# An antibody Fv against a GspB C-terminal domain

Let's begin with the surface our binder covers: a patch of short strands and loops, where hydrophobic side chains lie among charged ones and exposed backbone offers hydrogen bonds. It belongs to a type II secretion system GspB C-terminal domain-containing protein from Sphaerotilaceae.

Here is the target, possibly just one domain of that protein: MPRLAELPDSTRRDLPKLAISGSVYSDDPASRFVMINGEVMREGARLGPELVLEHIGPRELVLRFRGQRYRQPI

And here is the starting antibody Fv: VH: EVQLVESGGGLVQPGGSLRLSCAASGFTILDKRIHWVRQAPGKGLEWVASILPLVGDTSYADSVKGRFTISADTSKNTAYLQMNSLRAEDTAVYYCARLGQFEYIGEKYEDYWGQGTLVTVSS VL: DIQMTQSPSSLSASVGDRVTITCRASQSVYSYLAWYQQKPGKAPKLLIYSASSLQSGVPSRFSGSRSGTDFTLTISSLQPEDFATYYCQQRQSYPFTFGQGTKVEIK

Predicted starting complex, target first:
Amino acid sequence: MPRLAELPDSTRRDLPKLAISGSVYSDDPASRFVMINGEVMREGARLGPELVLEHIGPRELVLRFRGQRYRQPI
Amino acid sequence: EVQLVESGGGLVQPGGSLRLSCAASGFTILDKRIHWVRQAPGKGLEWVASILPLVGDTSYADSVKGRFTISADTSKNTAYLQMNSLRAEDTAVYYCARLGQFEYIGEKYEDYWGQGTLVTVSS
Amino acid sequence: DIQMTQSPSSLSASVGDRVTITCRASQSVYSYLAWYQQKPGKAPKLLIYSASSLQSGVPSRFSGSRSGTDFTLTISSLQPEDFATYYCQQRQSYPFTFGQGTKVEIK
Repeated sequence: MPRLAELPDSTRRDLPKLAISGSVYSDDPASRFVMINGEVMREGARLGPELVLEHIGPRELVLRFRGQRYRQPI
Repeated sequence: EVQLVESGGGLVQPGGSLRLSCAASGFTILDKRIHWVRQAPGKGLEWVASILPLVGDTSYADSVKGRFTISADTSKNTAYLQMNSLRAEDTAVYYCARLGQFEYIGEKYEDYWGQGTLVTVSS
Repeated sequence: DIQMTQSPSSLSASVGDRVTITCRASQSVYSYLAWYQQKPGKAPKLLIYSASSLQSGVPSRFSGSRSGTDFTLTISSLQPEDFATYYCQQRQSYPFTFGQGTKVEIK
């Protein structure tokens, strides 16, 4: 699974810039959250028309953009 | 059913103070950002302030910084706007709102507004 | 602060007309733009979120689009209930600024 920096330039240009400002990790998925643009977000959040927050890890997020999965540090 | 109900509006002299309340029902405000938006008579909408109660994160419009304080009491599921040093230009209907930025598949996009409460700042 | 320049400030139209309202952001807000309808004495009602997504319960004659920092609300065939004031709002960053509004009046 590529990191954000490993995505093609054309793909990265179309991504929103997300302001990540904190997170809570838990073994219980329902207790996980990340703060994005000042909002509390959980797994399954749609962050844009083509962008989904798939997984909140302890140190990174897994996102899906236009069907392509990638990981981004918290 | 989701409701936001503002209260505390009224007539106040310039330099005075007033506290507005926003009582929420049908959802818990702890992890939801609550906003205040105002509208002066015959004018457009102006965003005023927001709070995320979970961590106490606040933001303010420049026009109210240093004079207004947003707060929340999660045990009462209520947000507050303390307005000090009021000016004539603060005269407006004040709305509280839940303004979602993102959504979850299969859920409604969260955008809820109260009915508004009128604040009149006049000699 | 991100300034939202909305145009026109008012327009007159007839039932059945195609109506277009635009907002320009002073810097990138990506797709984080909302369109509101407001009638006198009422709270604003959300029509469009994320630039082009239709809110539940809003008729399909309303649509939104984005081209860079330019955003458009379109009403494909104006109805009597659509005479109102319309606002855009950016939700990229605080303060969540609004456009000045567009009053749509019956001709």

Every structure and every verdict on binding comes from computation, with nothing measured. H: and L: mark the binder's heavy and light chains, and unprefixed residues are the target's. Numbering runs sequentially along each chain, rather than by an antibody scheme. Each candidate is made from the current lead and compared with it.

## H:D31N, H:Q101M and L:Y32K

At the outset, H:D31 rests against V40 and H:Q101 against E39. L:Y32 covers P16 and L47 and hydrogen-bonds to the L47 backbone.

With these edits in place, predicted binding is far weaker than for the current lead. Both heavy-chain replacements keep their neighbors, but L:K32 finds no lasting partner, and H:K32 now sits near the like-charged R42. Losing the tyrosine's ring and hydrogen bond is a plausible cause.

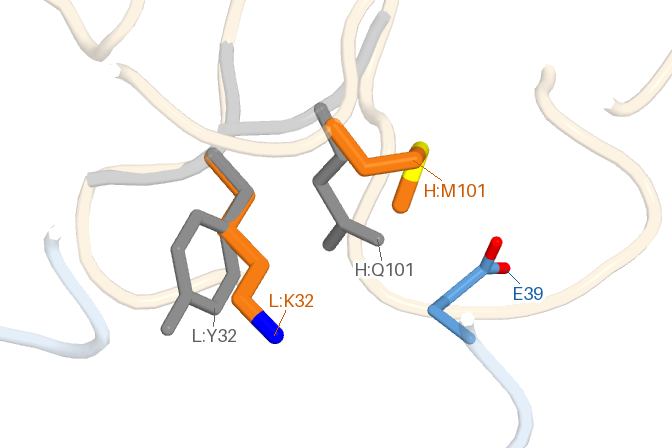
L:Y32K and H:Q101M near E39, with the old binder laid onto the new pose; old side chains are gray, new ones orange and target residues blue. Dashes in these pictures mark polar contacts in a single prediction; the description keeps to bonds found in a majority of the models.

## H:L54V, H:F102L and L:Y94L

H:L54 leans on F33, H:F102 nestles among I36, N37, M41 and L47, and L:Y94 grazes N37 and G38.

Carrying these edits, the binder is expected to attach far less firmly. No reliable pose emerges, so we have no new contacts to read. All three side chains shrink, which may leave hydrophobic surface poorly covered.

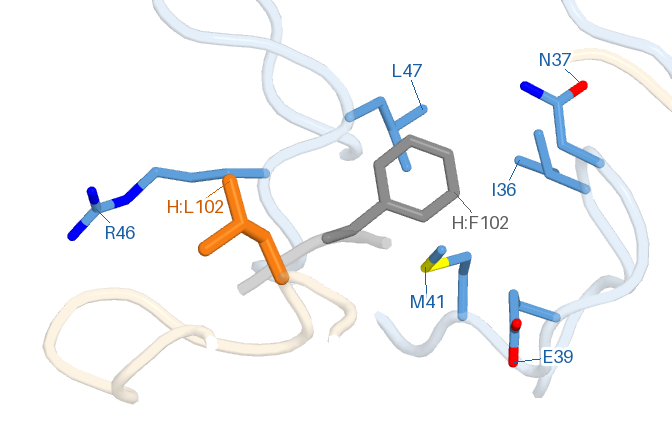
H:F102L beside I36, N37, M41 and L47.

## H:R33H, H:V55W and L:Y32T

H:R33 hydrogen-bonds to the G38 backbone, H:V55 touches M35, and L:Y32 lies over P16 and L47.

After these edits, the modelled hold is much looser than the current lead's, and the binder's placement is uncertain. Threonine probably cannot match the tyrosine's reach, though a bulky tryptophan beside M35 or the loss of the arginine could also be responsible.

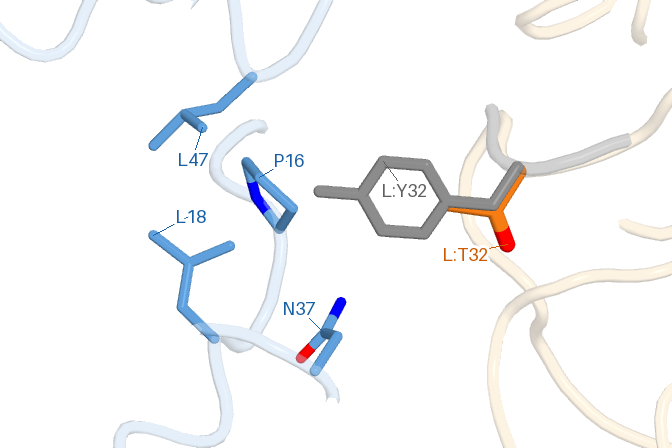
L:Y32T near P16, L18, N37 and L47, with the variant laid onto the earlier design's pose.

## H:Y104F and L:Y30E

H:Y104 lies along R42, G44 and A45, hydrogen-bonding to the R42 backbone. L:Y30 sits against P16.

Given these edits, we would expect greatly diminished binding. The complex is too uncertain to inspect. Phenylalanine lacks the hydroxyl, and glutamate puts a charge where a ring met proline; either might be costly.

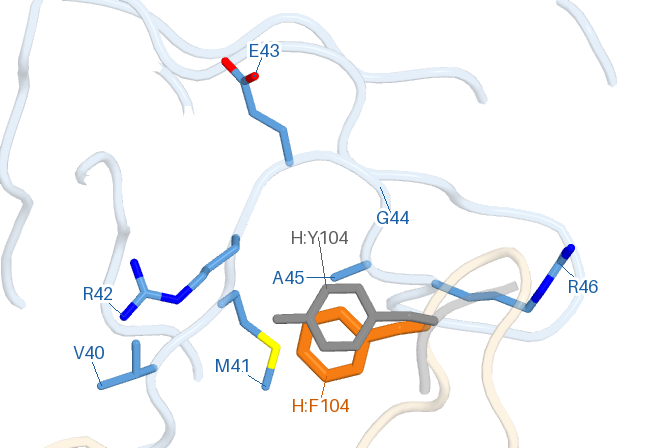
H:Y104F beside the target stretch from V40 to R46.

## L:Y30W and L:S31W

Now we stay within the light chain's first loop, where L:Y30 meets P16 and L:S31 meets P49.

For this candidate, the predicted association is disfavored relative to the current lead. Yet L:W30 spreads over D14, L15 and P16, while L:W31 reaches P16, G48, P49 and L51 and bonds to the L47 backbone. Across the interface, H:F102 loses I36, and H:R33 replaces H:R98 in pairing with E39. Bulk at the edge may be shifting the center.

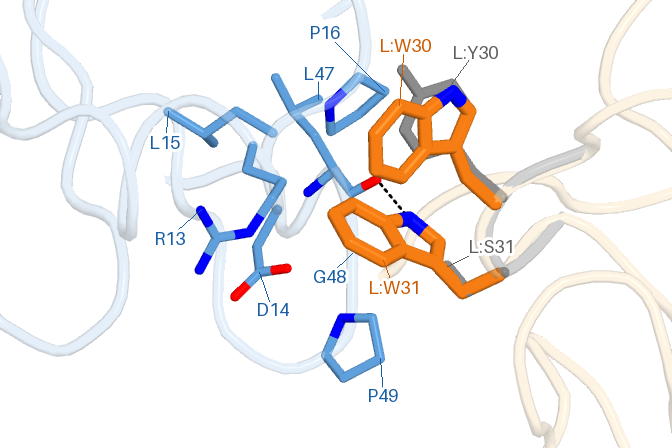
L:Y30W and L:S31W near D14, L15, P16, L47 and P49.

## H:L52R and H:F102Y

H:L52 covers M35 and V40, and H:F102 occupies its niche by I36, M41 and L47.

The prediction for this pair: a much worse binder, with no trustworthy pose. Both edits bring polar groups into largely hydrophobic surroundings, which probably costs more in shed water than it returns.

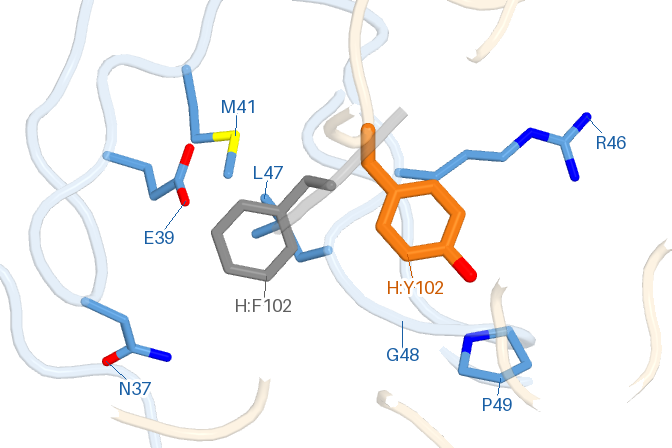
H:F102Y near N37, E39, M41 and L47.

## H:F102M, H:E103D and H:Y104W

These are neighbors in the heavy chain's third loop. H:F102 fills the niche, H:E103 has a salt bridge and a backbone-to-backbone hydrogen bond with R46, and H:Y104 bonds to the R42 backbone.

With these edits in place, computed binding is far weaker than for the current lead. No dependable structure tells us why. Methionine gives up the flat ring and aspartate shortens the acid's reach, but we cannot separate the three effects.

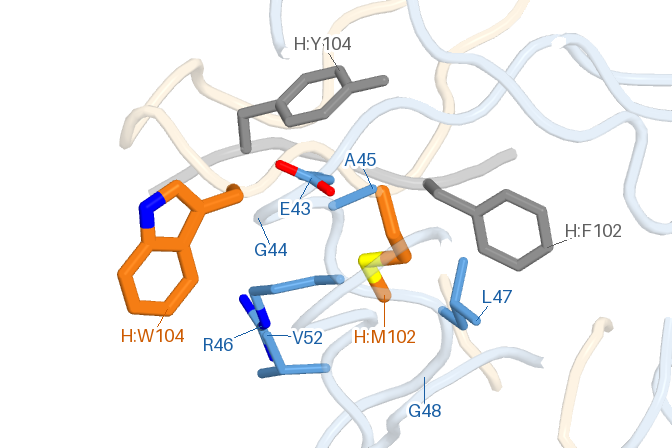
H:F102M and H:Y104W near G44, A45, R46 and L47.

## H:R33N and L:Y30I

H:R33 touches G38 and bonds to its backbone, while L:Y30 rests on P16.

Carrying these edits, the binder is predicted to attach less firmly. H:N33 preserves the hydrogen bond without the close packing, L:I30 still meets P16, and the H:R98 salt bridge to E39 disappears. The smaller side chains may simply fit less snugly.

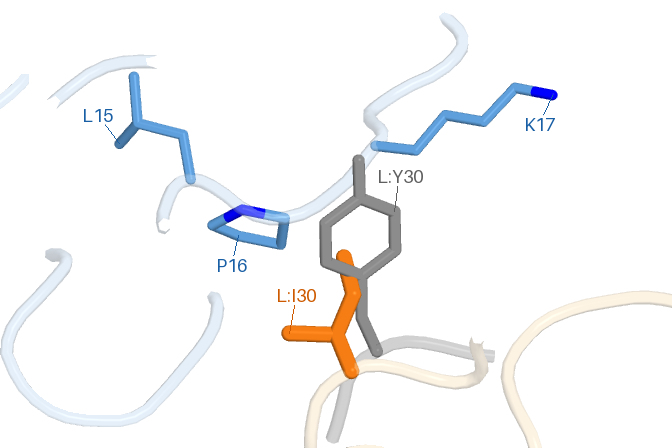
L:Y30I beside L15, P16 and K17.

## H:R98G, H:L99T and L:Y49L

H:R98 forms a salt bridge with E39, which H:L99 only brushes. L:Y49, in the framework, has no consistent target contact.

After these edits, the binder is expected to hold on far more loosely, and it cannot be placed with confidence. The missing charge is one possibility. Another is that these residues brace the binding loop, whose base a glycine could loosen.

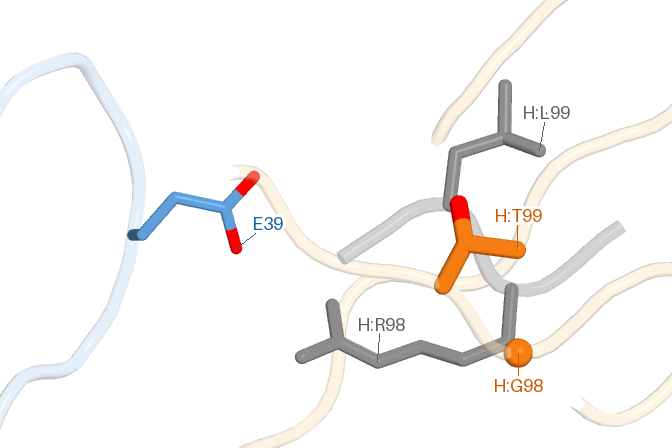
H:R98G and H:L99T near E39.

## H:G100N, H:E103Q and L:F96W

Neither H:G100 nor L:F96 steadily touches the target. H:E103 engages R46 through both charge and backbone.

Given these edits, we would expect improved binding, and this candidate becomes the current lead. H:Q103 keeps the backbone bond to R46, while H:N100 and L:W96 skim E39. H:Q101 gains hydrogen bonds to N37 and E39, and H:F102 reaches L18.

Notice that the salt bridges to R46 and E39 are both gone. A better-seated loop seems to outweigh them, though no single edit can claim the credit.

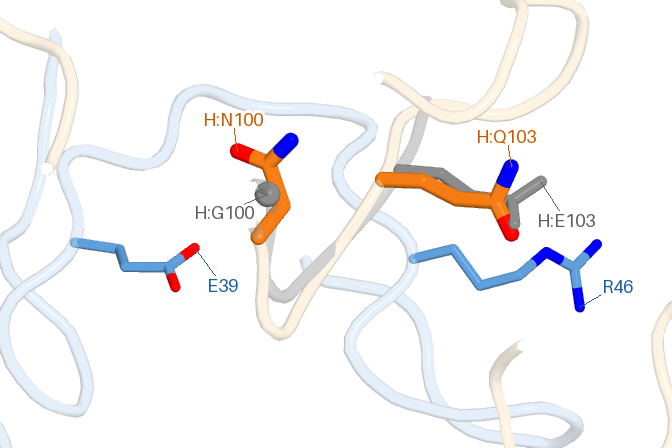
H:E103Q and H:G100N with E39 and R46.

## H:Y104W, H:I105P and H:E110V

H:Y104 bonds to the R42 backbone, H:I105 lies against R46 and V52, and H:E110 has no regular contact.

For this candidate, the modelled association is favored over the current lead, so all three edits carry forward. H:W104 rests on M41 and bonds to the V40 backbone, H:P105 covers G44 and A45, and H:V110 stays clear. H:F102 adds a backbone hydrogen bond to E39, and L:S50 meets P49.

Proline may steady the loop in a useful shape. Recall that H:Y104W also appeared in a much weaker candidate, so its context probably matters.

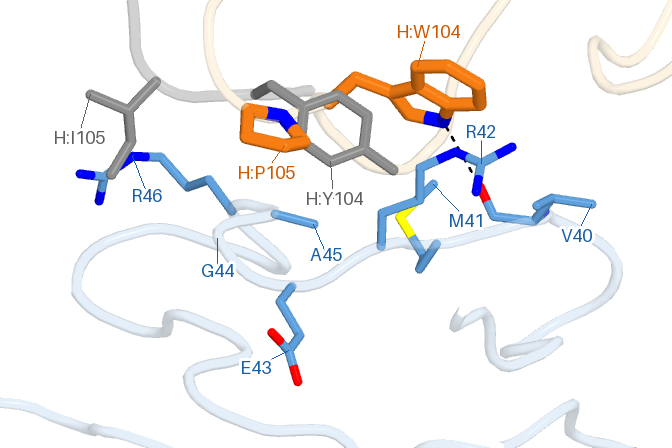
H:Y104W and H:I105P along V40 to R46.

## H:Q103Y and H:W104Q

H:Q103 pairs its backbone with that of R46. H:W104 touches M41 and bonds to the V40 backbone.

The prediction here: a better binder, which takes over as the current lead. H:Y103 retains the backbone pairing. H:Q104 still touches M41 and now bonds to the backbones of both V40 and R42. An amide can donate and accept hydrogen bonds, which plausibly suits this exposed strand edge; the tyrosine's contacts reveal no advantage of its own.

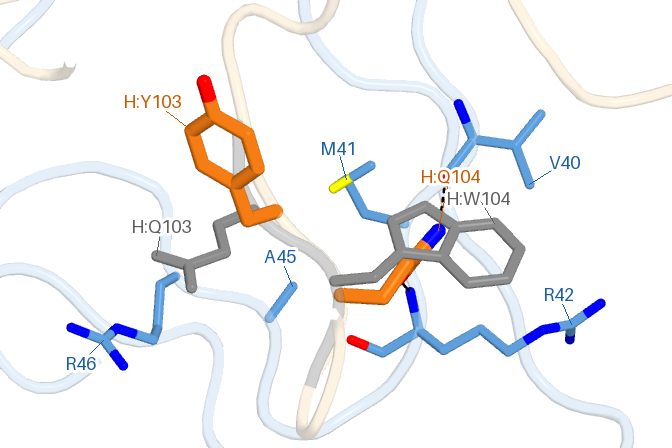
H:W104Q and H:Q103Y with V40, M41, R42 and R46.

## H:D31E, H:L52I and H:F102Y

H:D31 touches V40, and H:L52 covers M35 and V40. H:F102 now contacts L18, I36, N37, E39, M41 and L47.

With these edits in place, predicted binding is weaker than for the current lead. H:E31 and H:I52 make only glancing contact. H:Y102 gains a hydrogen bond to N37 but loses L18, and both it and H:Q101 lose their backbone bonds to E39. The hydroxyl may nudge the loop out of position, compounding the looser fit at V40.

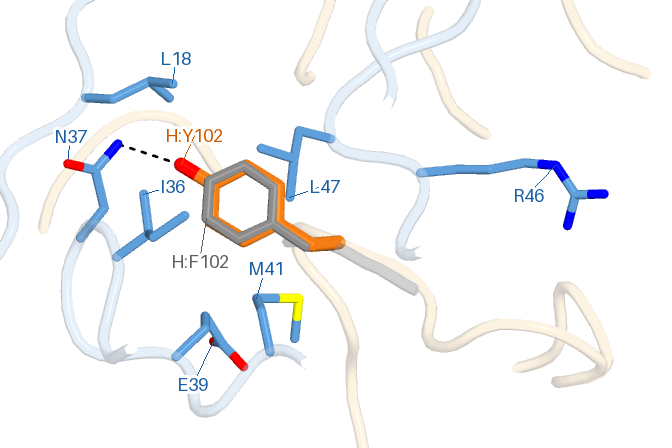
H:F102Y among L18, I36, N37, E39, M41 and L47.

## H:N100Y and H:Y109W

H:N100 skims E39, while H:Y109 lies against R46 and hydrogen-bonds to it.

Carrying these edits, the binder is expected to attach less firmly. H:Y100 still only skims E39, and H:W109 has no stable contact, although H:Y103 now leans on R46. Losing the tyrosine's bond to that arginine is the likeliest explanation.

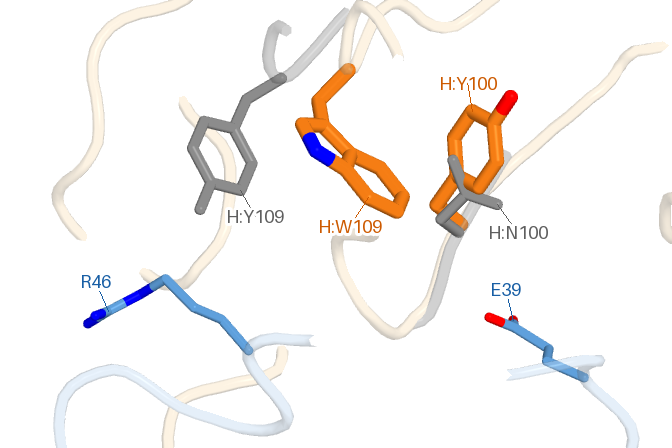
H:Y109W and H:N100Y with E39 and R46.

## H:L54F, H:Q104G and L:Y30G

H:L54 meets F33, H:Q104 bonds to the V40 and R42 backbones, and L:Y30 covers L15 and P16.

After these edits, the computed hold is much looser than the current lead's. H:F54 keeps F33, but H:G104 merely grazes G44 and A45, and L:G30 drops out of contact. Stripping away these side chains probably removes support at separate parts of the site.

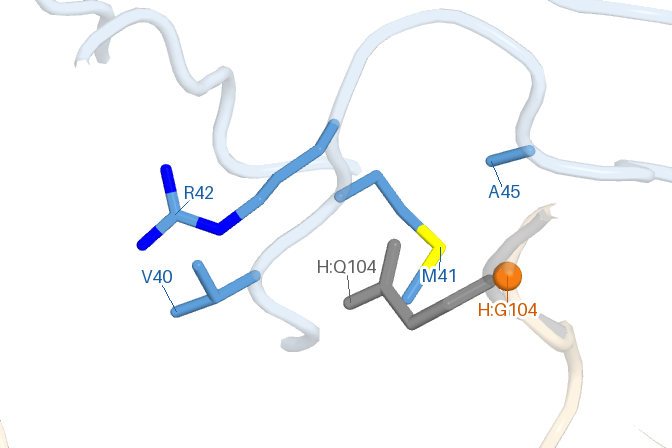
H:Q104G near V40, M41, R42 and A45.

## H:Y103I, H:Q104L and L:S31F

H:Y103 holds R46 through its backbone, H:Q104 bonds to the strand edge beside M41, and L:S31 touches P49.

Given these edits, we would expect essentially unaltered binding, and the current lead stays. H:I103 keeps the backbone pairing and presses against R46. H:L104 retains M41 without the hydrogen bonds, while L:F31 extends to P16 and G48. Added packing may offset the lost bonds.

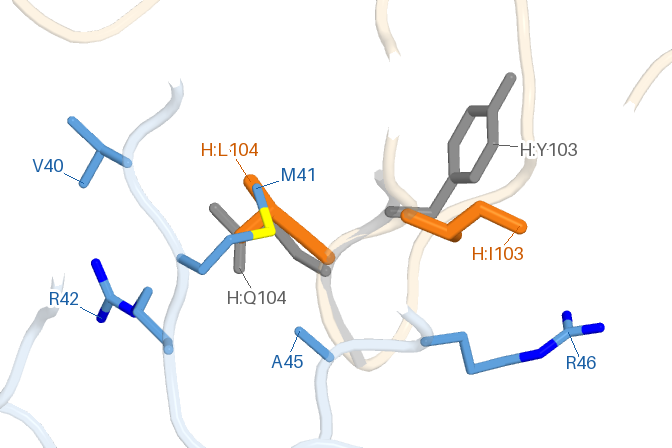
H:Q104L and H:Y103I with V40, M41, R42 and R46.

## H:N100L, H:Y103E and H:Q104E

H:N100 sits at the fringe of E39, H:Y103 pairs with the R46 backbone, and H:Q104 bonds to V40 and R42.

For this candidate, the predicted association is disfavored relative to the current lead. H:L100 stays at the fringe, and H:E103 restores the salt bridge to R46. However, H:E104 keeps the bond to R42 while losing V40, and H:F102 loses its backbone bond to E39. A carboxylate cannot donate hydrogen bonds as an amide does, and an exposed salt bridge may not make up the difference.

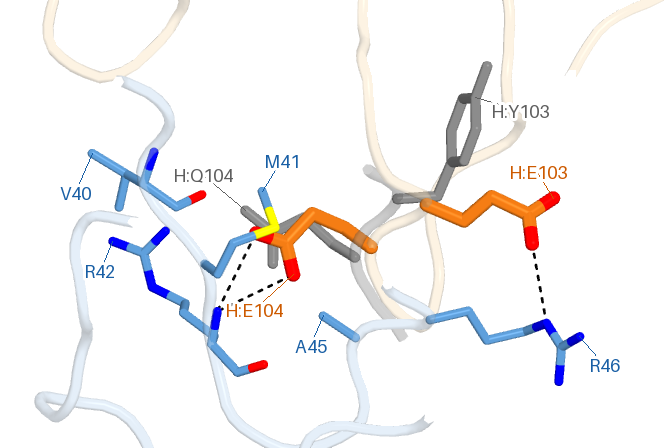
H:Q104E and H:Y103E with V40, M41, R42 and R46.

## What this target wants from a binder

Our best design is the one that H:Q103Y and H:W104Q completed: VH: EVQLVESGGGLVQPGGSLRLSCAASGFTILDKRIHWVRQAPGKGLEWVASILPLVGDTSYADSVKGRFTISADTSKNTAYLQMNSLRAEDTAVYYCARLNQFYQPGEKYVDYWGQGTLVTVSS VL: DIQMTQSPSSLSASVGDRVTITCRASQSVYSYLAWYQQKPGKAPKLLIYSASSLQSGVPSRFSGSRSGTDFTLTISSLQPEDFATYYCQQRQSYPWTFGQGTKVEIK

Relative to the start, it carries H:G100N, H:E103Y, H:Y104Q, H:I105P, H:E110V and L:F96W. It is predicted to bind far better, with a confidently modelled interface.

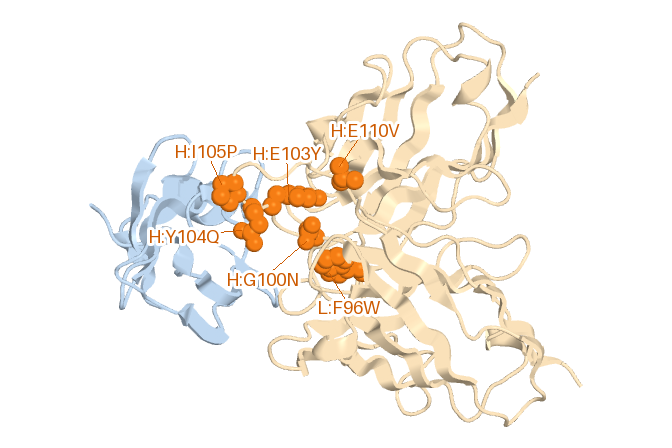
The whole final complex, with the target pale blue, the binder pale orange and side chains that differ from the start as orange spheres.

Because edits came in groups, preferences at single positions remain inferences. The predictions favor an interface centered on the heavy chain's third loop, with H:F102 against L18, I36, M41 and L47, and H:Q101 bonding to N37 and E39. Position H:103 supplies backbone pairing with R46 and does well with uncharged side chains. The favored continuation is an amide at H:104 for the V40 and R42 backbones, proline at H:105 over G44 and A45, and H:Y109 against R46.

Around that loop, the predictions favor keeping L:Y30 and L:Y32 over P16, H:R33 at G38, and moderately sized aliphatic side chains at H:52, H:54 and H:55 over F33, M35 and V40.

They argue against replacing H:F102, cutting contact residues down to glycine, putting charges on hydrophobic patches or crowding the light-chain edge with tryptophans. Above all, they favor a close fit and hydrogen bonds to the target's backbone over added salt bridges.